User: The target is aldoketomutase from a Porticoccaceae bacterium.

Target sequence: MSTYLTATGIAVSDLDASTNFYKEILGMVVHRTITLDIMVENILGFDGVRGTAILLMQYHDKRNCKDLPTKLVFNVPDVRSIIETARAANVDIYKEAAEYESMGGSIIGLIKDPDGYLIELMQKPAKK

Starting nanobody: EVQLVESGGGLVQAGGSLRLSCVASGITISDLAIAWYRQPPGNERDWVATILRDYINYADSVKGRFTVSRDNAKNTLYLQMNSLEPEDTATYYCWDPGSQIWGQGTLVTVSS

A model of the two together, with the target as the first chain:
């Protein structure tokens, strides 16, 4: 067995609001909720996919969660569709979807989550 | 055709509460993003809140005082406004970004 990254955690100011953001904007599901002495965390992933999970962590003590310099990157089938859903929900669109020749024609856009974490959405180019 | 009809506006004293309704027809609001906006007298429309299924996004100025909810059986969106302040005085509109249809608005006046 080799070492691999199972999950990464981000601190959130409102666990329910953040959980609903990732569910409704990115299509994630909650796998588990864990209550610890110092926090409650929701473990989110995608249905039927084994891969890296996100831990949304709400500490019992006050923590600064606003605009921390953390970025999450998702491969998605349709960046423009997700951006339009985010726009309809008045999510902060940090960079509009655009095609990048330097990335082999990938379509990339960025949005912000409820606490201001950057979310990069990446769509591989269609096969030629 | 898409139609949105707001109601429930009126005159209320500072610190008071009102509940606004937006009845939708021609769309099913349970699966769509629907928003509340407000236009203070002599000013532009300001975003208040948007609901998309279980995700609700609020403007900072109303967080903790306003609550969005919906009744899917009545195809109706609600805005519960508590702890009203004079700066909340505005015509309140609901808006469907998908069809870009606005309601006709309902006036809320908050007196000092």
């Amino acid at each position: 067995m080799s070492t691999y990254l199972t999950a990464t955690g981000i601190a959130v100011s409102d666990l329910d609001a953040s959980t609903n953001f990732y569910k409704e904007i990115l299509g994630m599901v909650v796998h588990r909720t864990i209550t610890l002495d110092i926090m409650v965390e929701n473990i989110l992933g995608f249905d039927g996919v084994r891969g890296t999970a996100i831990l949304l962590m709400q500490y019992h003590d006050k923590r600064n969660c606003k605009d921390l310099p953390t970025k999450l990157v998702f491969n998605v089938p349709d960046v423009r569709s997700i951006i339009e859903t985010a726009r309809a929900a008045n999510v902060d669109i940090y960079k509009e979807a655009a095609e990048y020749e330097s990335m082999g024609g990938s379509i990339i856009g960025l949005i912000k989550d409820p606490d201001g974490y950057l979310i990069e959405l990446m769509q591989k180019p269609a096969k030629k | 055709e898409v139609q949105l009809v707001e109601s429930g506006g009126g005159l209320v004293q500072a610190g008071g509460s009102l509940r606004l309704s937006c009845v939708a027809s021609g769309i099913t609001i349970s699966d769509l993003a629907i928003a509340w906006y407000r236009q203070p007298p002599g000013n532009e429309r300001d975003w208040v809140a948007t609901i998309l299924r279980d995700y609700i996004n609020y403007a900072d100025s109303v967080k903790g005082r306003f609550t969005v909810s919906r009744d899917n059986a009545k195809n109706t969106l609600y805005l519960q406004m508590n702890s009203l302040e004079p700066e909340d005085t505005a015509t309140y509109y609901c808006w469907d970004p998908g069809s870009q249809i606005w309601g006709q608005g309902t006036l809320v006046t908050v007196s000092s």

All structures and binding outcomes here are predictions, with no measured affinities behind them.

Numbering sequentially along each chain, what does Thr50Ala + Arg53Ser + Asn57Asp do to the nanobody?

Advisor: It is predicted to impair binding severely. In the starting CDR2, Thr50 rests against target Ala89, Arg53 forms a salt bridge with target Glu24, and Asn57 hydrogen-bonds to the target backbone at Ala89 and Asn90. The edits remove bulk, a positive charge and a hydrogen-bond donor together, and the candidate has no reliable placement on the target.

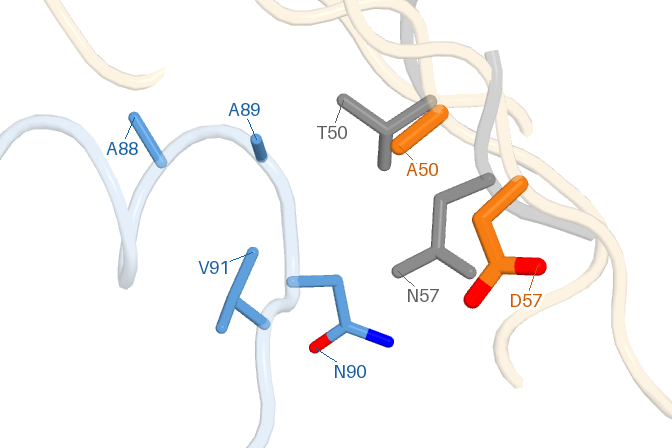
Asn57Asp and Thr50Ala overlaid on the starting pose near target Ala88 to Val91, with old side chains gray, new ones orange and target residues blue. Each close-up shows one of several predicted models, with close polar atoms joined by dashes; the description keeps to bonds found in a majority of the models.

User: What about Thr50Ser + Tyr55Asn?

Advisor: This comes out far behind the running best in the prediction. The binder's Tyr55 lies against target Asn20, Phe21, Glu24 and Ala89, bridging two helical stretches. Asparagine probably cannot cover that surface, and serine drops Thr50's methyl group. No dependable pose emerges to tell these losses apart.

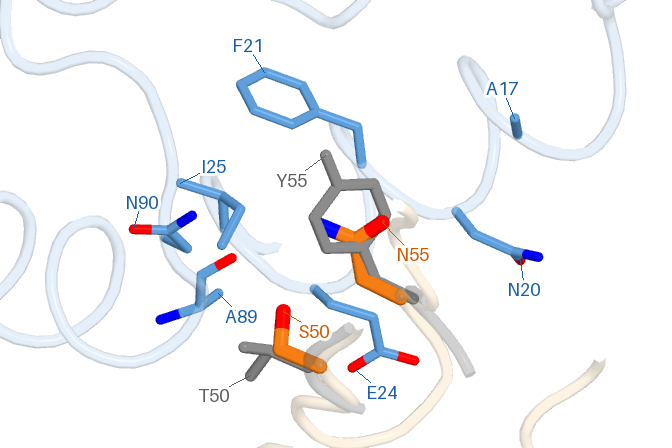
Tyr55Asn and Thr50Ser overlaid on the starting pose near target Asn20, Phe21, Glu24 and Ala89.

User: How does Asp54Tyr + Asn57Asp fare?

Advisor: Predicted binding is badly impaired. The binder's Asp54 touches target Asn20 and makes backbone hydrogen bonds to Asn20 and Glu24, despite sharing Glu24's negative charge. Tyrosine removes that repulsion but adds a bulky ring, while aspartate at 57 lacks the amide that can donate to the target backbone. Either could explain the uncertain docking.

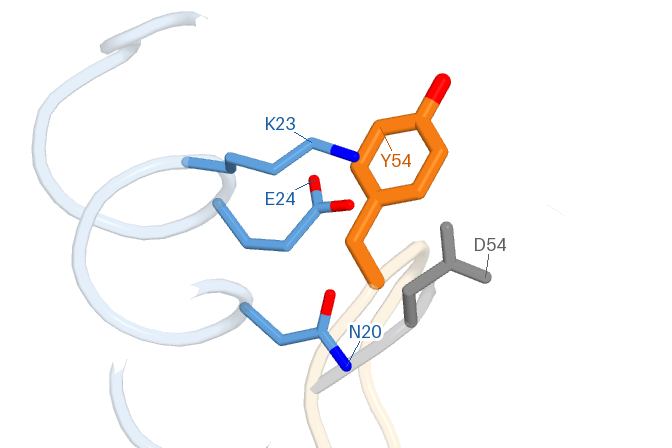
Asp54Tyr overlaid on the starting pose beside target Asn20, Lys23 and Glu24.

User: And Thr50Tyr + Arg53Lys?

Advisor: The prediction puts it far behind, with no trustworthy pose. Tyrosine may crowd the space where Thr50 meets target Ala89. Lysine keeps the positive charge facing target Glu24, but has a different reach and hydrogen-bonding geometry from arginine.

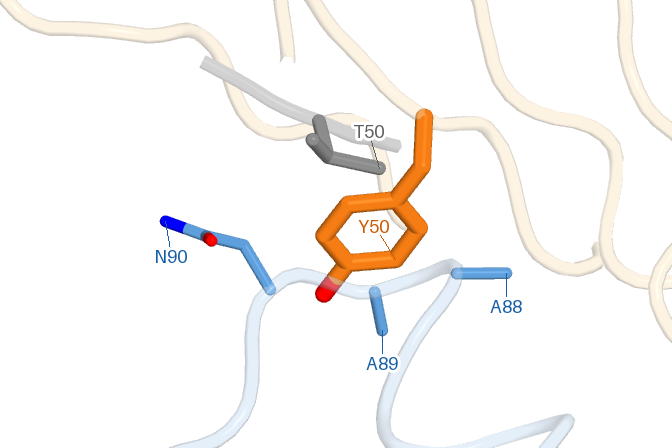
Thr50Tyr beside target Ala88, Ala89 and Asn90.

User: What happens with Ala33Trp + Thr50Met + Asn57His?

Advisor: These edits are predicted to impair binding greatly. Ala33, in CDR1, sits against target Ala88, much as Thr50 does against Ala89. Such short side chains suggest a close approach, with little room for tryptophan or methionine. Histidine may also miss Asn57's hydrogen bonds, though the new arrangement is unresolved.

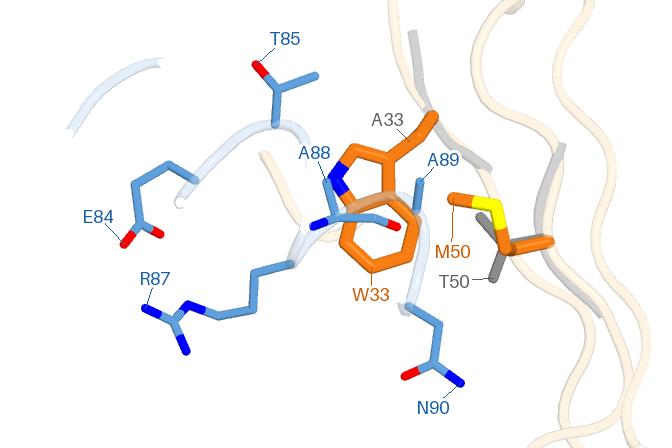
Ala33Trp and Thr50Met overlaid on the starting pose near target Thr85, Ala88, Ala89 and Asn90.

User: What does Leu52Gln + Asp54Thr + Tyr55Trp do?

Advisor: It comes out well behind in the prediction, by a large margin. The binder's Leu52 makes a nonpolar contact with target Ala89, which a polar glutamine probably suits less well. Threonine adds branching next to the backbone at 54, and tryptophan may be too broad for Tyr55's place. The candidate finds no settled position.

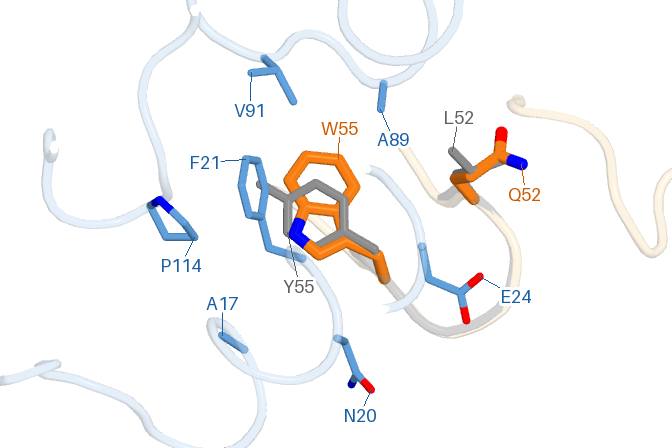
Tyr55Trp and Leu52Gln overlaid on the starting pose near target Asn20, Phe21, Glu24 and Ala89.

User: How about Leu52Val + Arg53Lys?

Advisor: Predicted binding is severely impaired, although both edits are conservative. Valine may fall short of target Ala89, and lysine may not reproduce arginine's salt bridge with target Glu24. The pose is unreliable, but the result suggests that shape matters at one or both positions.

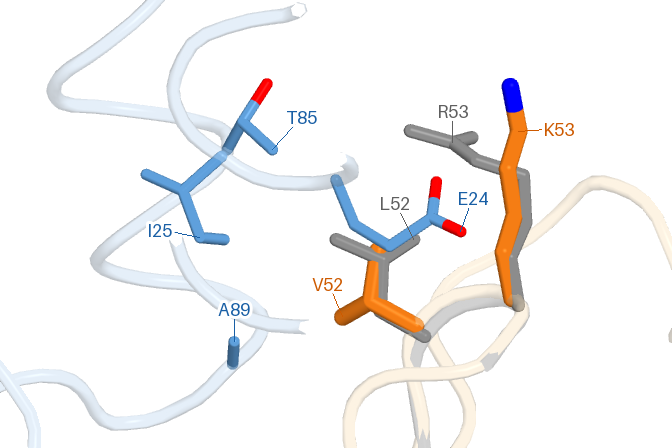
Leu52Val and Arg53Lys near target Glu24, Ile25, Thr85 and Ala89.

User: What follows from Ile34Met + Asp54Gly + Gly98Asp?

Advisor: The candidate falls far behind in the prediction. Binder positions 34 and 98 have no steady target contact before or after. Gly54 keeps the backbone hydrogen bonds to target Asn20 and Glu24 and sheds the charge repulsion, but loses the packing against Asn20. That loss, or a floppier loop, could contribute, though the contacts hardly explain so large a drop.

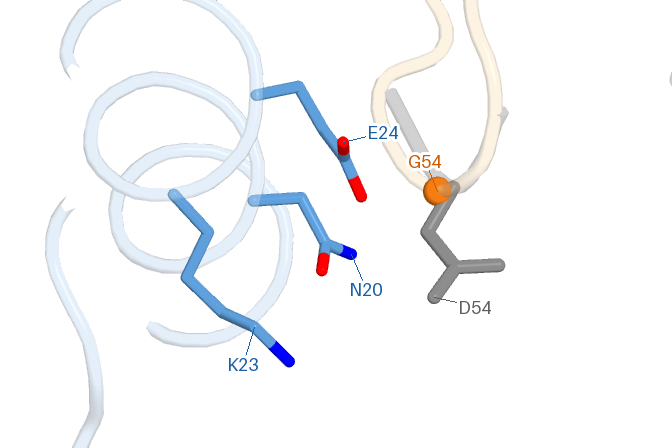
Asp54Gly beside target Asn20, Lys23 and Glu24.

User: And Leu52Ile + Asp54Tyr + Tyr55Glu?

Advisor: It is predicted to impair binding heavily, leaving the docking uncertain. Glutamate replaces the ring that lay against target Phe21 and could bring negative charge close to Glu24. Isoleucine also reshapes the contact with target Ala89, and tyrosine adds bulk at 54.

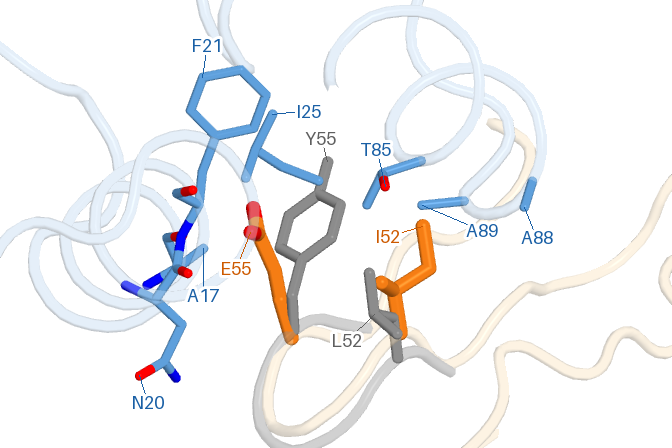
Tyr55Glu and Leu52Ile overlaid on the starting pose near target Asn20, Phe21 and Ala89.

User: What about Tyr55Pro + Asn57Val?

Advisor: This pair ends up far behind in the prediction. Proline removes the aromatic surface and restricts CDR2's backbone, while valine's side chain cannot hydrogen-bond to the target at Ala89 or Asn90. Both losses plausibly contribute to the lack of a clear pose.

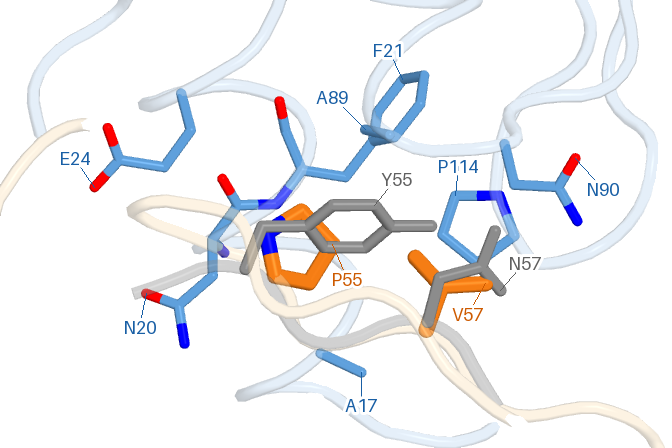
Tyr55Pro and Asn57Val overlaid on the starting pose near target Phe21, Glu24, Ala89 and Asn90.

User: How does Asp31Asn + Ala33Gly + Asp54Lys compare?

Advisor: Predicted binding is greatly impaired, and no credible placement remains. The binder's Asp31 has no steady target contact to lose, but glycine at 33 removes the methyl touching target Ala88. Lysine at 54 might seem a good partner for target Glu24, yet any benefit is not enough to rescue this combination.

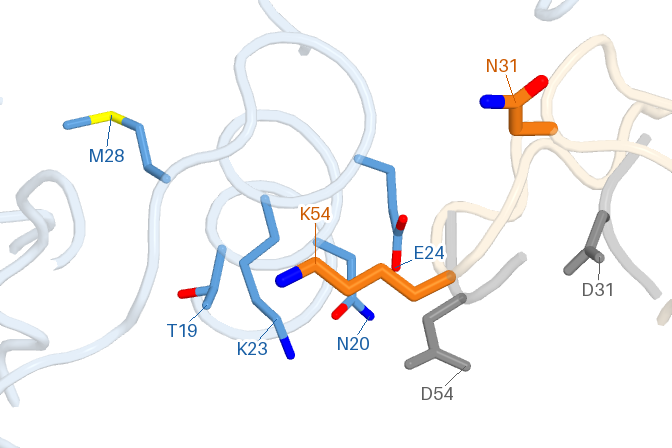
Asp54Lys and Asp31Asn overlaid on the starting pose near target Asn20, Lys23 and Glu24.

User: What does Ala33Arg + Thr50Ile + Tyr55Asp give?

Advisor: It comes out far behind in the prediction. Arginine is long and charged for the spot against target Ala88, isoleucine lacks Thr50's hydroxyl, and aspartate swaps the ring for an acid near target Glu24. With the pose in doubt, these remain possible causes only.

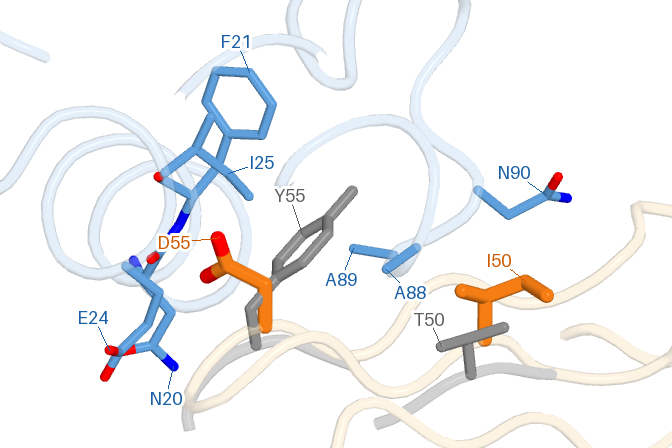
Tyr55Asp and Thr50Ile overlaid on the starting pose near target Phe21, Glu24, Ala89 and Asn90.

User: And Asp54Tyr + Tyr55Glu?

Advisor: This is predicted to impair binding sharply, again without a dependable pose. The pair does poorly even with the binder's Leu52 intact, so the earlier isoleucine is not needed to explain that drop. A ring at 54 apparently cannot stand in for the one at 55 against target Phe21 and Ala89.

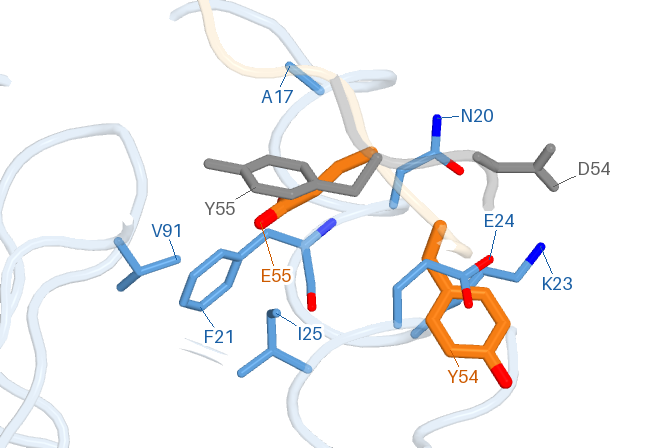
Tyr55Glu and Asp54Tyr overlaid on the starting pose near target Asn20, Phe21, Lys23 and Glu24.

User: What happens with Ile56Lys + Gly98Asp + Gln100Lys?

Advisor: It comes out ahead in the prediction and becomes the running best, with all three edits carried forward. Position 56 in CDR2 and positions 98 and 100 in CDR3 make no steady target contact before or after, so contacts don't explain the gain. Loop shape or the added net positive charge might, but no single edit can be credited.

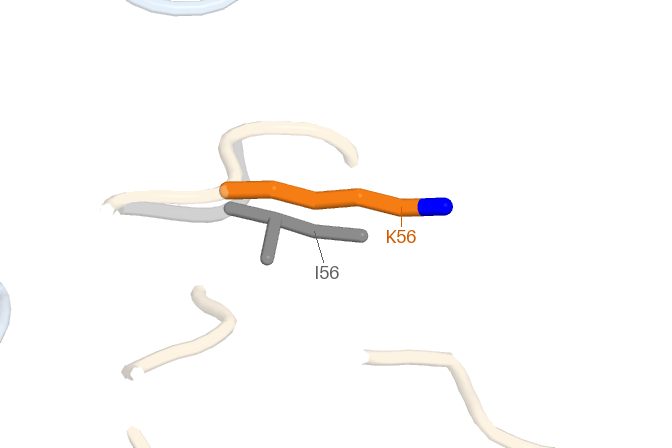
Ile56Lys, with no target residue close enough to be drawn.

User: On that design, what does Ser30Lys + Ile34Met do?

Advisor: Predicted binding is about unchanged, so neither edit is kept. These CDR1 positions have no lasting contact with the target in either form, and extra positive charge evidently does not always help. Ile34Met and Gly98Asp have now each appeared without a penalty, which hints that Asp54Gly drove the drop when they were combined with it.

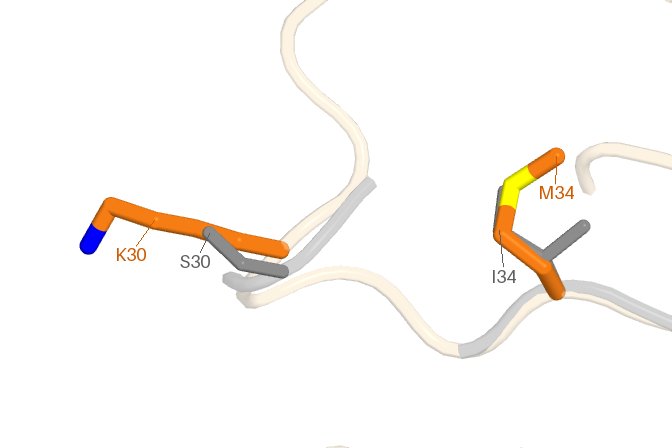
Ser30Lys and Ile34Met, with no target residue close enough to be drawn.

User: How does Asp98Ser + Ser99Arg fare?

Advisor: It is predicted to improve binding over the running best, and both edits are kept. Neither CDR3 position touches the target steadily, before or after. Removing an acid and adding arginine makes the loop more positive, which could alter its shape or its long-range attraction to the target, but the contacts leave the cause open.

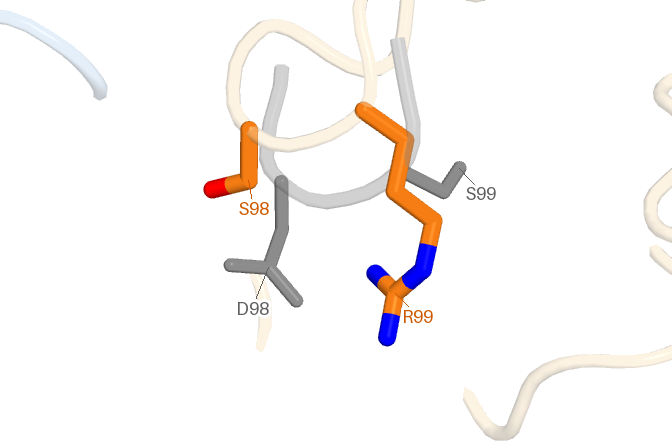
Asp98Ser and Ser99Arg, with no target residue close enough to be drawn.

User: Which design is best overall?

Advisor: The one carrying Ile56Lys + Gly98Ser + Ser99Arg + Gln100Lys relative to the start, which it leads by a large margin in the prediction.

Final nanobody: EVQLVESGGGLVQAGGSLRLSCVASGITISDLAIAWYRQPPGNERDWVATILRDYKNYADSVKGRFTVSRDNAKNTLYLQMNSLEPEDTATYYCWDPSRKIWGQGTLVTVSS

Its modelled interface is confident and keeps every original contacting residue. Framework Trp47, already against target Asn90, now hydrogen-bonds to it, as does Thr50. The binder's Pro97 comes to rest against target Ala88, while Asp54 keeps its backbone hydrogen bonds but no longer packs against Asn20.

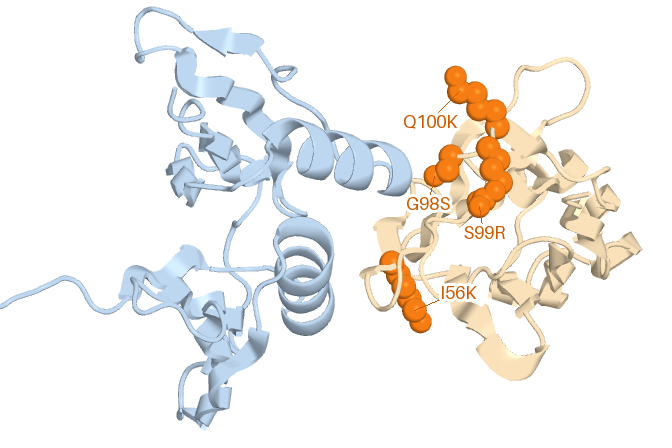
The final complex, with the target pale blue, the binder pale orange and side chains that differ from the start as orange spheres.

User: What does this target want from a binder?

Advisor: The predictions favor an intact CDR2 spanning the target's helical residues Asn20, Phe21, Glu24, Ala88 and Ala89 and the loop at Asn90. That means tyrosine at binder position 55 for broad packing, arginine at 53 to pair with Glu24, and asparagine at 57 to bond to the target backbone. Aspartate is favored at 54 despite the nearby like charge. Ala33, Thr50, Leu52 and Pro97 supply a close, largely nonpolar fit around the two target alanines, with Trp47 and Thr50 bonding to Asn90.

They disfavor bulk at 33 and 50, acids or small residues at 55, and even conservative swaps among the contacting residues, although every edit was made in combination and individual costs are uncertain. The predicted gains come from leaving those contacts alone and editing neighboring positions, with Lys56, Ser98, Arg99 and Lys100 the favored set.